Mutating a minibinder against a ketosteroid isomerase-like protein

The target was a ketosteroid isomerase-like protein from Maribacter.

Target sequence: MAELHDRITKFFNAIIQEDIEEIKNGYCKDEQTYVVLEGPRFSTKGYTMIAKGWSDFKNSPIAMTKIVWTEGPFEEIVGDMGWISGITELYLNVGGKEVFNTFRSSFVFKKEDNDWKIRHEHVSAPHPDPYGVGDWLKK

Starting binder sequence: NADDYTEEEKEKALKDIRELAAIIRKLRKKAKKNGGDYSFMYGIAIVVFNSYITRLLKEFGLEKYYDEIMDFINE

Co-folded model of the target and the binder:
């Protein structure tokens, strides 16, 4: 069953299409919804500020052109809650230049009005390995 | 791998890297002007650009330009 995969794909497509109202519709519409994205702001709590963050995107020179899962995604649904997580590769275009990076991406969904809505979102890049310790699984 | 590229290709890469640096510098200044409370995509874009510039510098053996590029972005 790929129910959350289909829902997050719709959400990603809304971002690529810059359909701000559909992006906002992807979130639980209360003040308990919680988002963590890369950047200097540690977190954004509450639908009001989340919606503002996406409204500001409409007026920016940034376009997301592609996002793909490069690991997973993995998903599980239990009752009215579910999660989907994995590794994404995200492509942006700004000023005619296309750039990309890999992120850890996790989404917790809550069923709201017969639709899956994002309750929590976490997207982060890995911390650098400045001391050269290496991956503990690669010996 | 730096050994895979001609000097002309490295010069082109450095020009492209400087253009990318100019773009992120402009984004940084716009975000700072707005009080530092970024839209959801400004933070993502800064991380993507910095990582991409770093990977290009390494790929073309241009790491000696790291400080110049970073100083420029932060001016």
């Amino acid at each position: 069953m790929a129910e959350l995969h289909d829902r997050i794909t719709k959400f990603f497509n809304a971002i690529i299409q810059e359909d701000i109202e559909e992006i906002k519709n992807g979130y639980c519409k209360d003040e308990q919804t919680y988002v963590v994205l890369e950047g200097p702001r540690f977190s954004t709590k509450g639908y009001t500020m989340i919606a503002k963050g996406w409204s500001d995107f409409k007026n920016s020179p940034i376009a997301m052109t592609k996002i793909v899962w490069t690991e997973g995604p993995f998903e599980e649904i239990v009752g009215d809650m579910g999660w989907i997580s994995g590794i994404t590769e995200l492509y942006l275009n700004v000023g005619g230049k296309e750039v990309f990076n890999t992120f850890r991406s996790s989404f917790v969904f809550k069923k709201e009005d017969n639709d899956w809505k994002i309750r929590h979102e976490h997207v982060s890049a890995p911390h650098p390995d400045p001391y050269g310790v290496g991956d503990w699984l690669k010996k | 791998n730096a050994d895979d590229y001609t000097e002309e290709e490295k010069e082109k890469a450095l020009k492209d890297i400087r253009e990318l640096a100019a773009i992120i510098r402009k984004l940084r200044k716009k975000a700072k002007k707005n009080g530092g409370d970024y839209s959801f995509m400004y933070g993502i874009a800064i991380v993507v650009f910095n990582s991409y510039i770093t990977r290009l510098l390494k790929e073309f053996g241009l790491e000696k330009y790291y400080d110049e590029i970073m100083d420029f972005i932060n001016e």

All structures and binding effects described here were computed, and only experiments could confirm them.

The starting binder served as the template, the best design so far. Introducing L27N/K30H was predicted to weaken binding greatly. In the binder's first helix, L27 had rested against target I62, while K30 grazed target N59 and P61. The variant had no reliable bound structure. Placing a polar amide beside isoleucine was a plausible cause, although the two mutations were not separated.

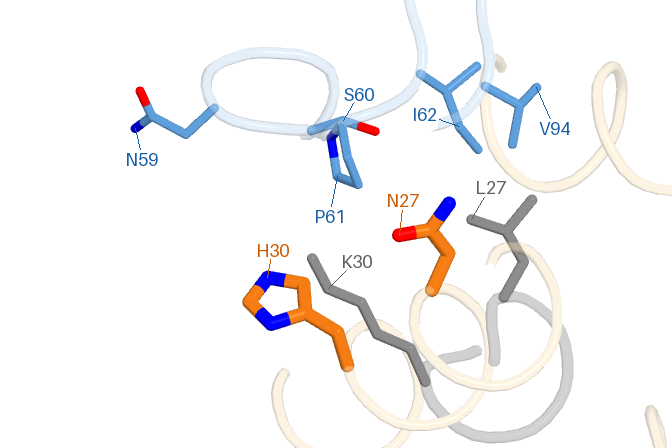
L27N/K30H is shown near target N59, P61 and I62, with old side chains gray, new ones orange and target residues blue. Dashes in these pictures mark polar contacts in a single prediction; the text goes by what most predictions agree on, which may be fewer bonds.

Y42W/R55L was also predicted to weaken binding sharply. In the binder's second helix, Y42 had lain against target S60 and I62, and R55 had formed hydrogen bonds to target N101 and the F100 backbone. Leucine's side chain cannot make those bonds, and tryptophan needs more room, but without a dependable complex neither explanation could be checked.

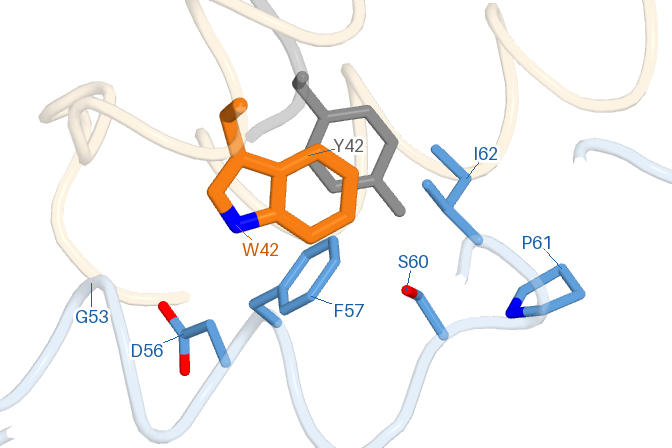
Y42W is shown with target F57, S60 and I62.

With D16Q/F49L, binding was predicted to weaken. Binder Q16, in the first helix, reached target K97, whereas aspartate had lacked a steady partner. Binder F49, in the second helix, had spanned target V94 and V99, but leucine touched only V99, and binder Y52 lost target F100. The smaller side chain may have covered this hydrophobic surface less well.

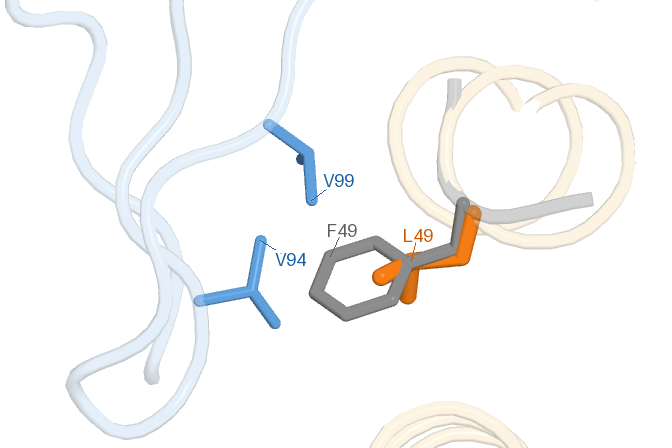
F49L is shown with target V94 and V99.

D37E/F49Y was predicted to leave binding about the same. Tyrosine kept target V94 and V99 and added hydrogen bonds to the target backbone at V94 and K97. Meanwhile, binder E37, at a previously unengaged loop position, brought negative charge close to target D56. Repulsion may have offset the new bonds.

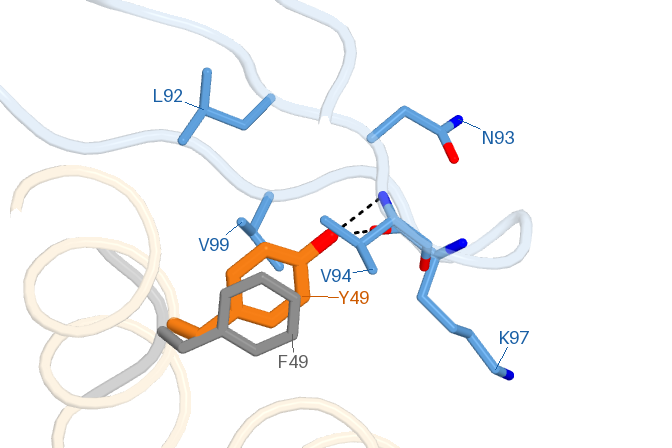
F49Y is shown with target V94, K97 and V99.

The variant L27T/R55K was predicted to weaken binding severely, and it could not be placed reliably on the target. Threonine offered target I62 less hydrophobic surface than leucine did. Lysine preserved arginine's charge but lacked its broad hydrogen-bonding group, which had engaged target F100 and N101. Either loss could have been responsible.

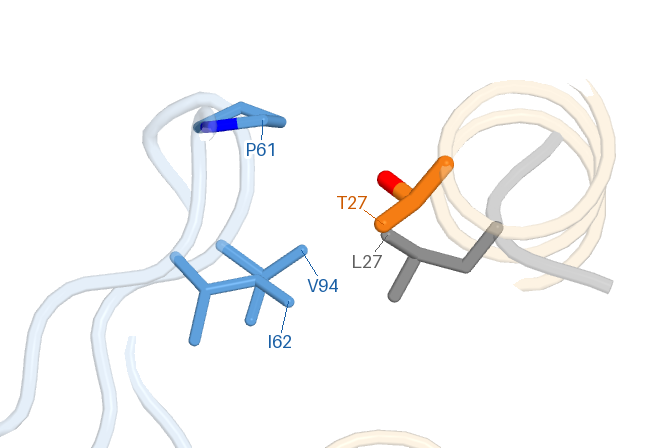
L27T is shown with target P61, I62 and V94.

For F49Q/Y52K, the prediction was again much weaker binding. The two rings, both in the binder's second helix, had covered target V94, V99 and F100, and no credible complex emerged without them. Flexible polar side chains were probably poor partners for this hydrophobic patch.

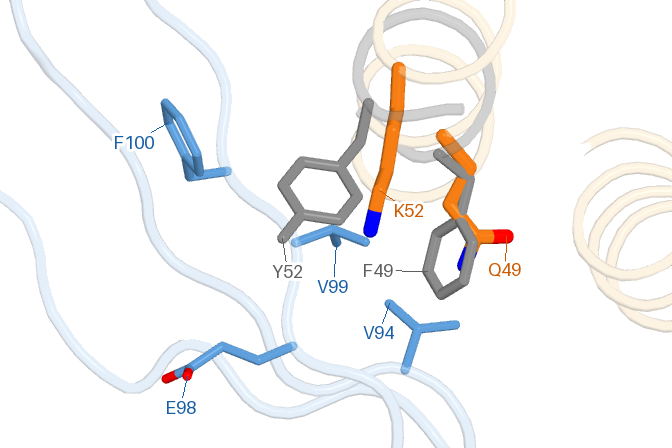
F49Q/Y52K is shown with target V94, V99 and F100.

F40L/S51T, in the second helix, was predicted to weaken binding. Leucine retained target L37, G53 and W54 and added I50, while binder I44 gained a backbone hydrogen bond with target E38. Threonine touched target N101 but lost serine's hydrogen bond to it. The missing bond or the missing ring may have outweighed the gains.

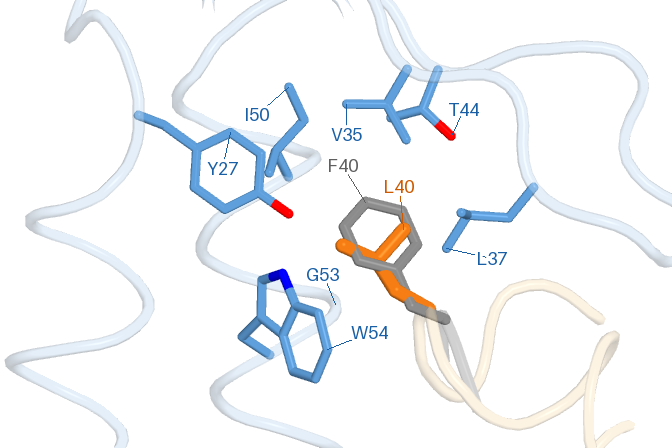
F40L is shown with target L37, I50, G53 and W54.

The single mutation L20E was predicted to weaken binding greatly. Binder L20, in the first helix, had leaned against target K97. Although glutamate might seem a natural partner for lysine, the variant had no well-defined binding mode. Leucine may have been needed against the lysine's hydrocarbon stem, or to support the binder's fold.

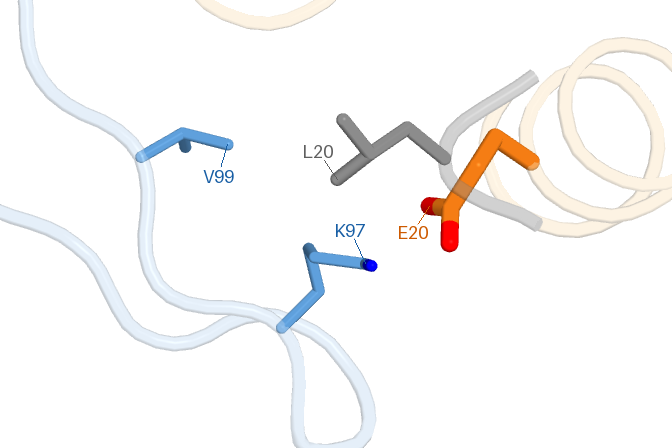
L20E is shown with target K97 and V99.

With S39R/R55I, binding was predicted to weaken drastically, and the bound arrangement was uncertain. Binder S39, in a loop, had sat against target D56, where arginine might have been too bulky despite its complementary charge. Isoleucine, moreover, could not replace the hydrogen bonds from binder R55 to target F100 and N101.

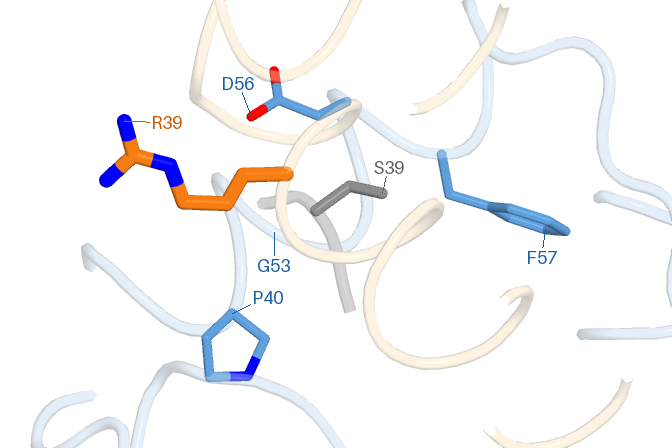
S39R is shown near target G53, D56 and F57, with the variant superimposed on the template's pose.

E19R, in the first helix, was predicted to weaken binding. Glutamate had formed a salt bridge with target K97, whereas arginine found no steady partner, presumably because it shared the lysine's charge. Binder Y52 also lost target F100.

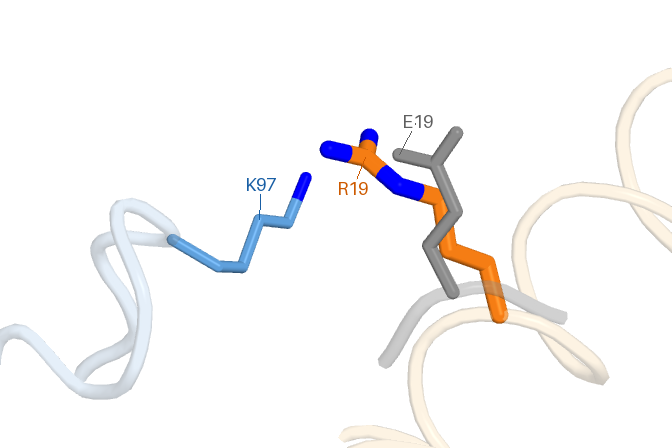
E19R is shown with target K97.

For L27M, the prediction was weaker binding. Methionine touched target V94 instead of I62, and binder Y52 lost target F100, although binder I44 gained the backbone bond to target E38. Hydrophobicity alone seemed insufficient here without a shape that met target I62.

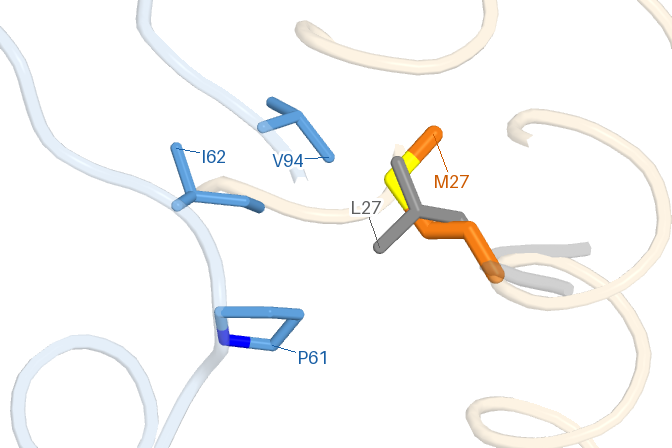
L27M is shown with target P61, I62 and V94.

Y38A/F40L was predicted to weaken binding as well. Alanine removed the binder loop's glancing contact with target P40, leucine kept target L37, G53 and W54, and the backbone bond to target E38 reappeared. These contacts explained little, but the two F40L variants together hinted at a preference for an aromatic ring beside target W54, though neither isolated that mutation.

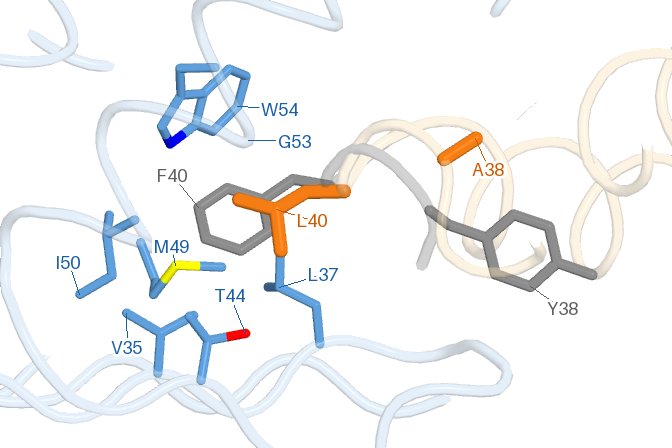
Y38A/F40L is shown with target L37, G53 and W54.

D16I/Y42M left predicted binding essentially unchanged. Binder position 16 remained unengaged, and methionine only brushed target I62, where tyrosine had covered S60 and I62. Binder S39 lost target D56, while the backbone bond to target E38 formed again. The ring at binder position 42 appeared dispensable.

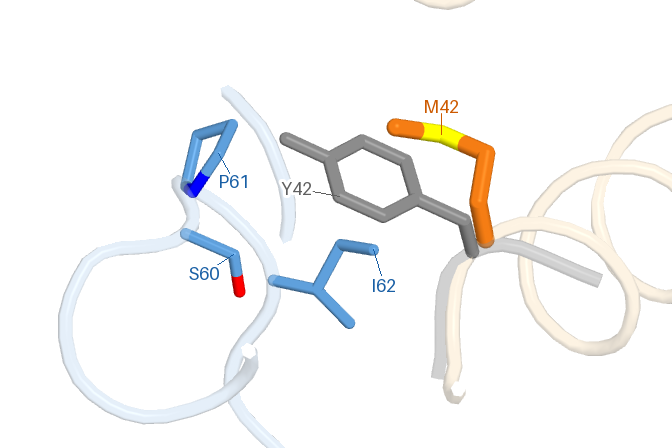
Y42M is shown with target S60, P61 and I62.

E19Q was predicted to have little effect on binding. A hydrogen bond to target K97 replaced the salt bridge. Set beside E19R, this suggested that a neutral acceptor could satisfy the lysine. The starting binder remained the template.

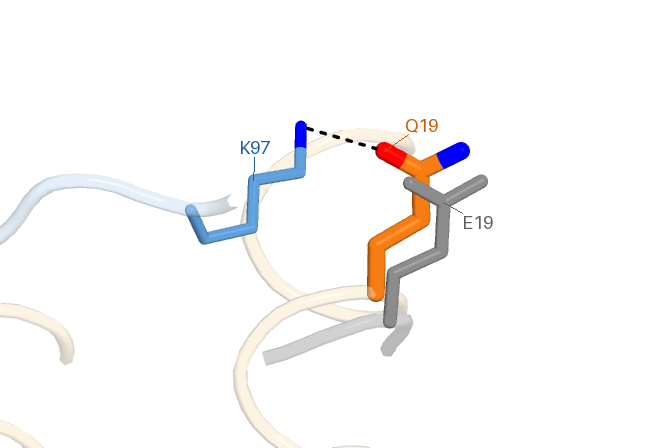
E19Q is shown with target K97.

I44L/Y66H was predicted to strengthen binding and became the template. Leucine, in the second helix, touched target E38 and F103 just as isoleucine had, and binder position 66, in the third helix, had no steady target contact before or after. The contacts did not explain the gain, though leucine's greater preference for helices might have contributed.

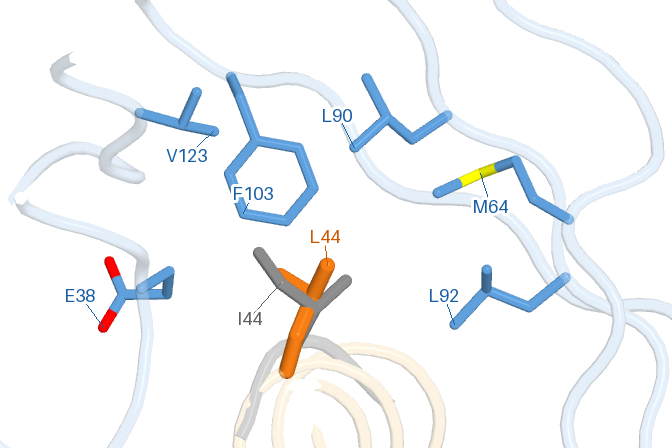
I44L is shown with target E38, L90 and F103.

On this template, D37R made no appreciable difference to predicted binding and was not kept. Aspartate had formed a salt bridge with target K52 while lying near target D56. Arginine engaged neither, so an attraction and a repulsion may have disappeared together. Binder S39 also lost a hydrogen bond to the target G53 backbone, and binder Y42 lost target S60.

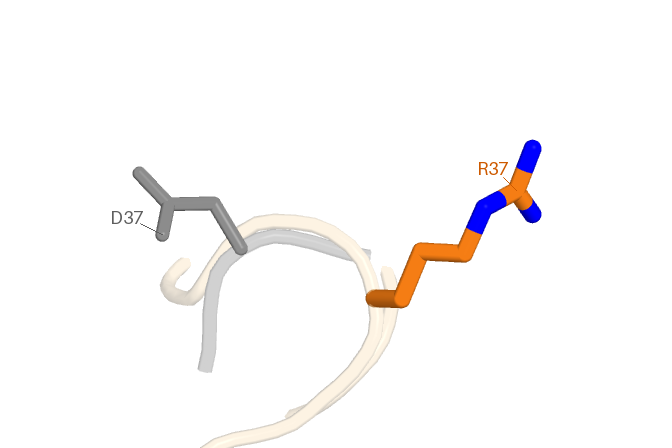
D37R is shown with the template superimposed on the variant's pose and no target residue near enough to draw.

I23V, in the first helix, was predicted to strengthen binding and was carried forward. Isoleucine had touched target V94 and K97, whereas valine touched only V94, and binder E19 lost its packing against K97. These losses offered no clear explanation, although the smaller side chain may have let the helix settle more comfortably.

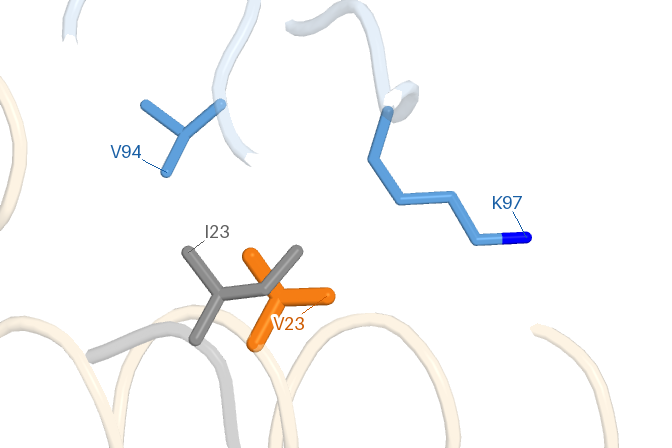
I23V is shown with target V94 and K97.

M41I/V47F, in the second helix, was predicted to strengthen binding further, giving a new template. Isoleucine kept methionine's contacts with target W54 and F57 and also reached M64. Phenylalanine extended beyond valine's partner, target E38, to F103 and A125. Binder F40 gained target T44 and I50, and binder L44 gained target L90. Fuller hydrophobic packing probably helped, but neither mutation could be credited alone.

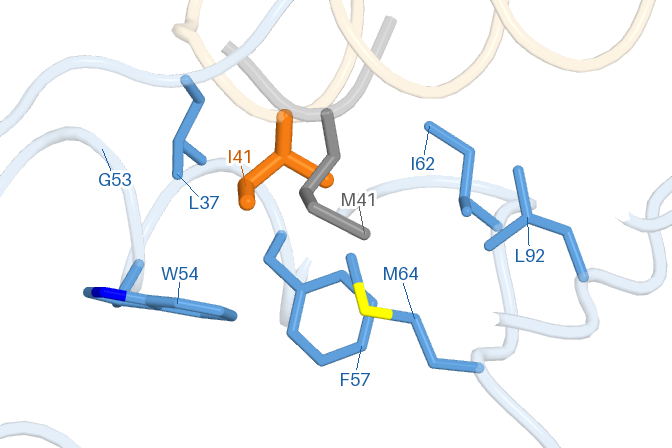
M41I is shown with target W54, F57 and M64.

L27I/Y52W was predicted to leave binding much as it was, and was not adopted. Isoleucine preserved contact with target P61 and I62, and tryptophan with target V99 and F100, suggesting that similar side chains could cover the same patches. Elsewhere, gains such as binder F40 reaching target V35 accompanied losses that included the salt bridge to target K97.

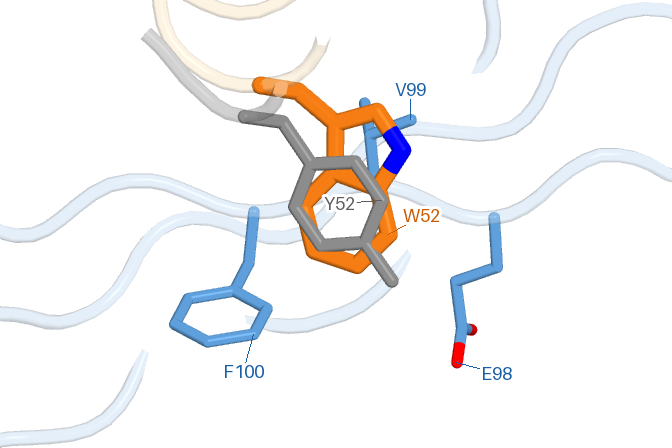
Y52W is shown with target E98, V99 and F100.

The best design overall carried I23V/M41I/I44L/V47F/Y66H. It had a confidently modelled interface and was predicted to bind far more strongly than the starting binder.

Final binder sequence: NADDYTEEEKEKALKDIRELAAVIRKLRKKAKKNGGDYSFIYGLAIFVFNSYITRLLKEFGLEKYHDEIMDFINE

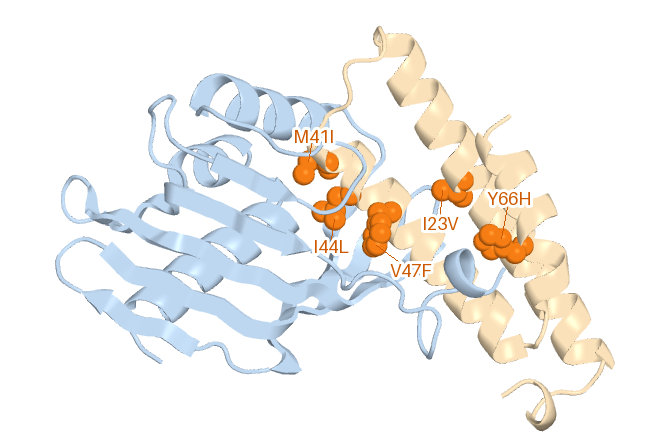
The final complex is shown with the target pale blue, the binder pale orange and the mutated side chains as orange spheres.

The predictions favored a binder whose second helix covered the target's hydrophobic surface broadly: aromatic F40 and aliphatic I41 around target W54, L44 and F47 against target F103, and aromatic rings at binder positions 49 and 52 over target V94, V99 and F100. Binder A45 and V48 also lay in this interface but were never varied. In the first helix, the favored binder residues were leucine at 20, valine at 23, and leucine or isoleucine at 27 beside target I62.

Among polar contacts, the predictions favored glutamate or glutamine at binder position 19 for target K97, and retaining binder S51 and R55 for target N101, although those two were changed only alongside other mutations. They argued against positive charge at binder position 19, negative charge at 20 and methionine at 27 and, less directly, against leucine at 40 or 49 and nonaromatic polar side chains at 27, 49 and 52.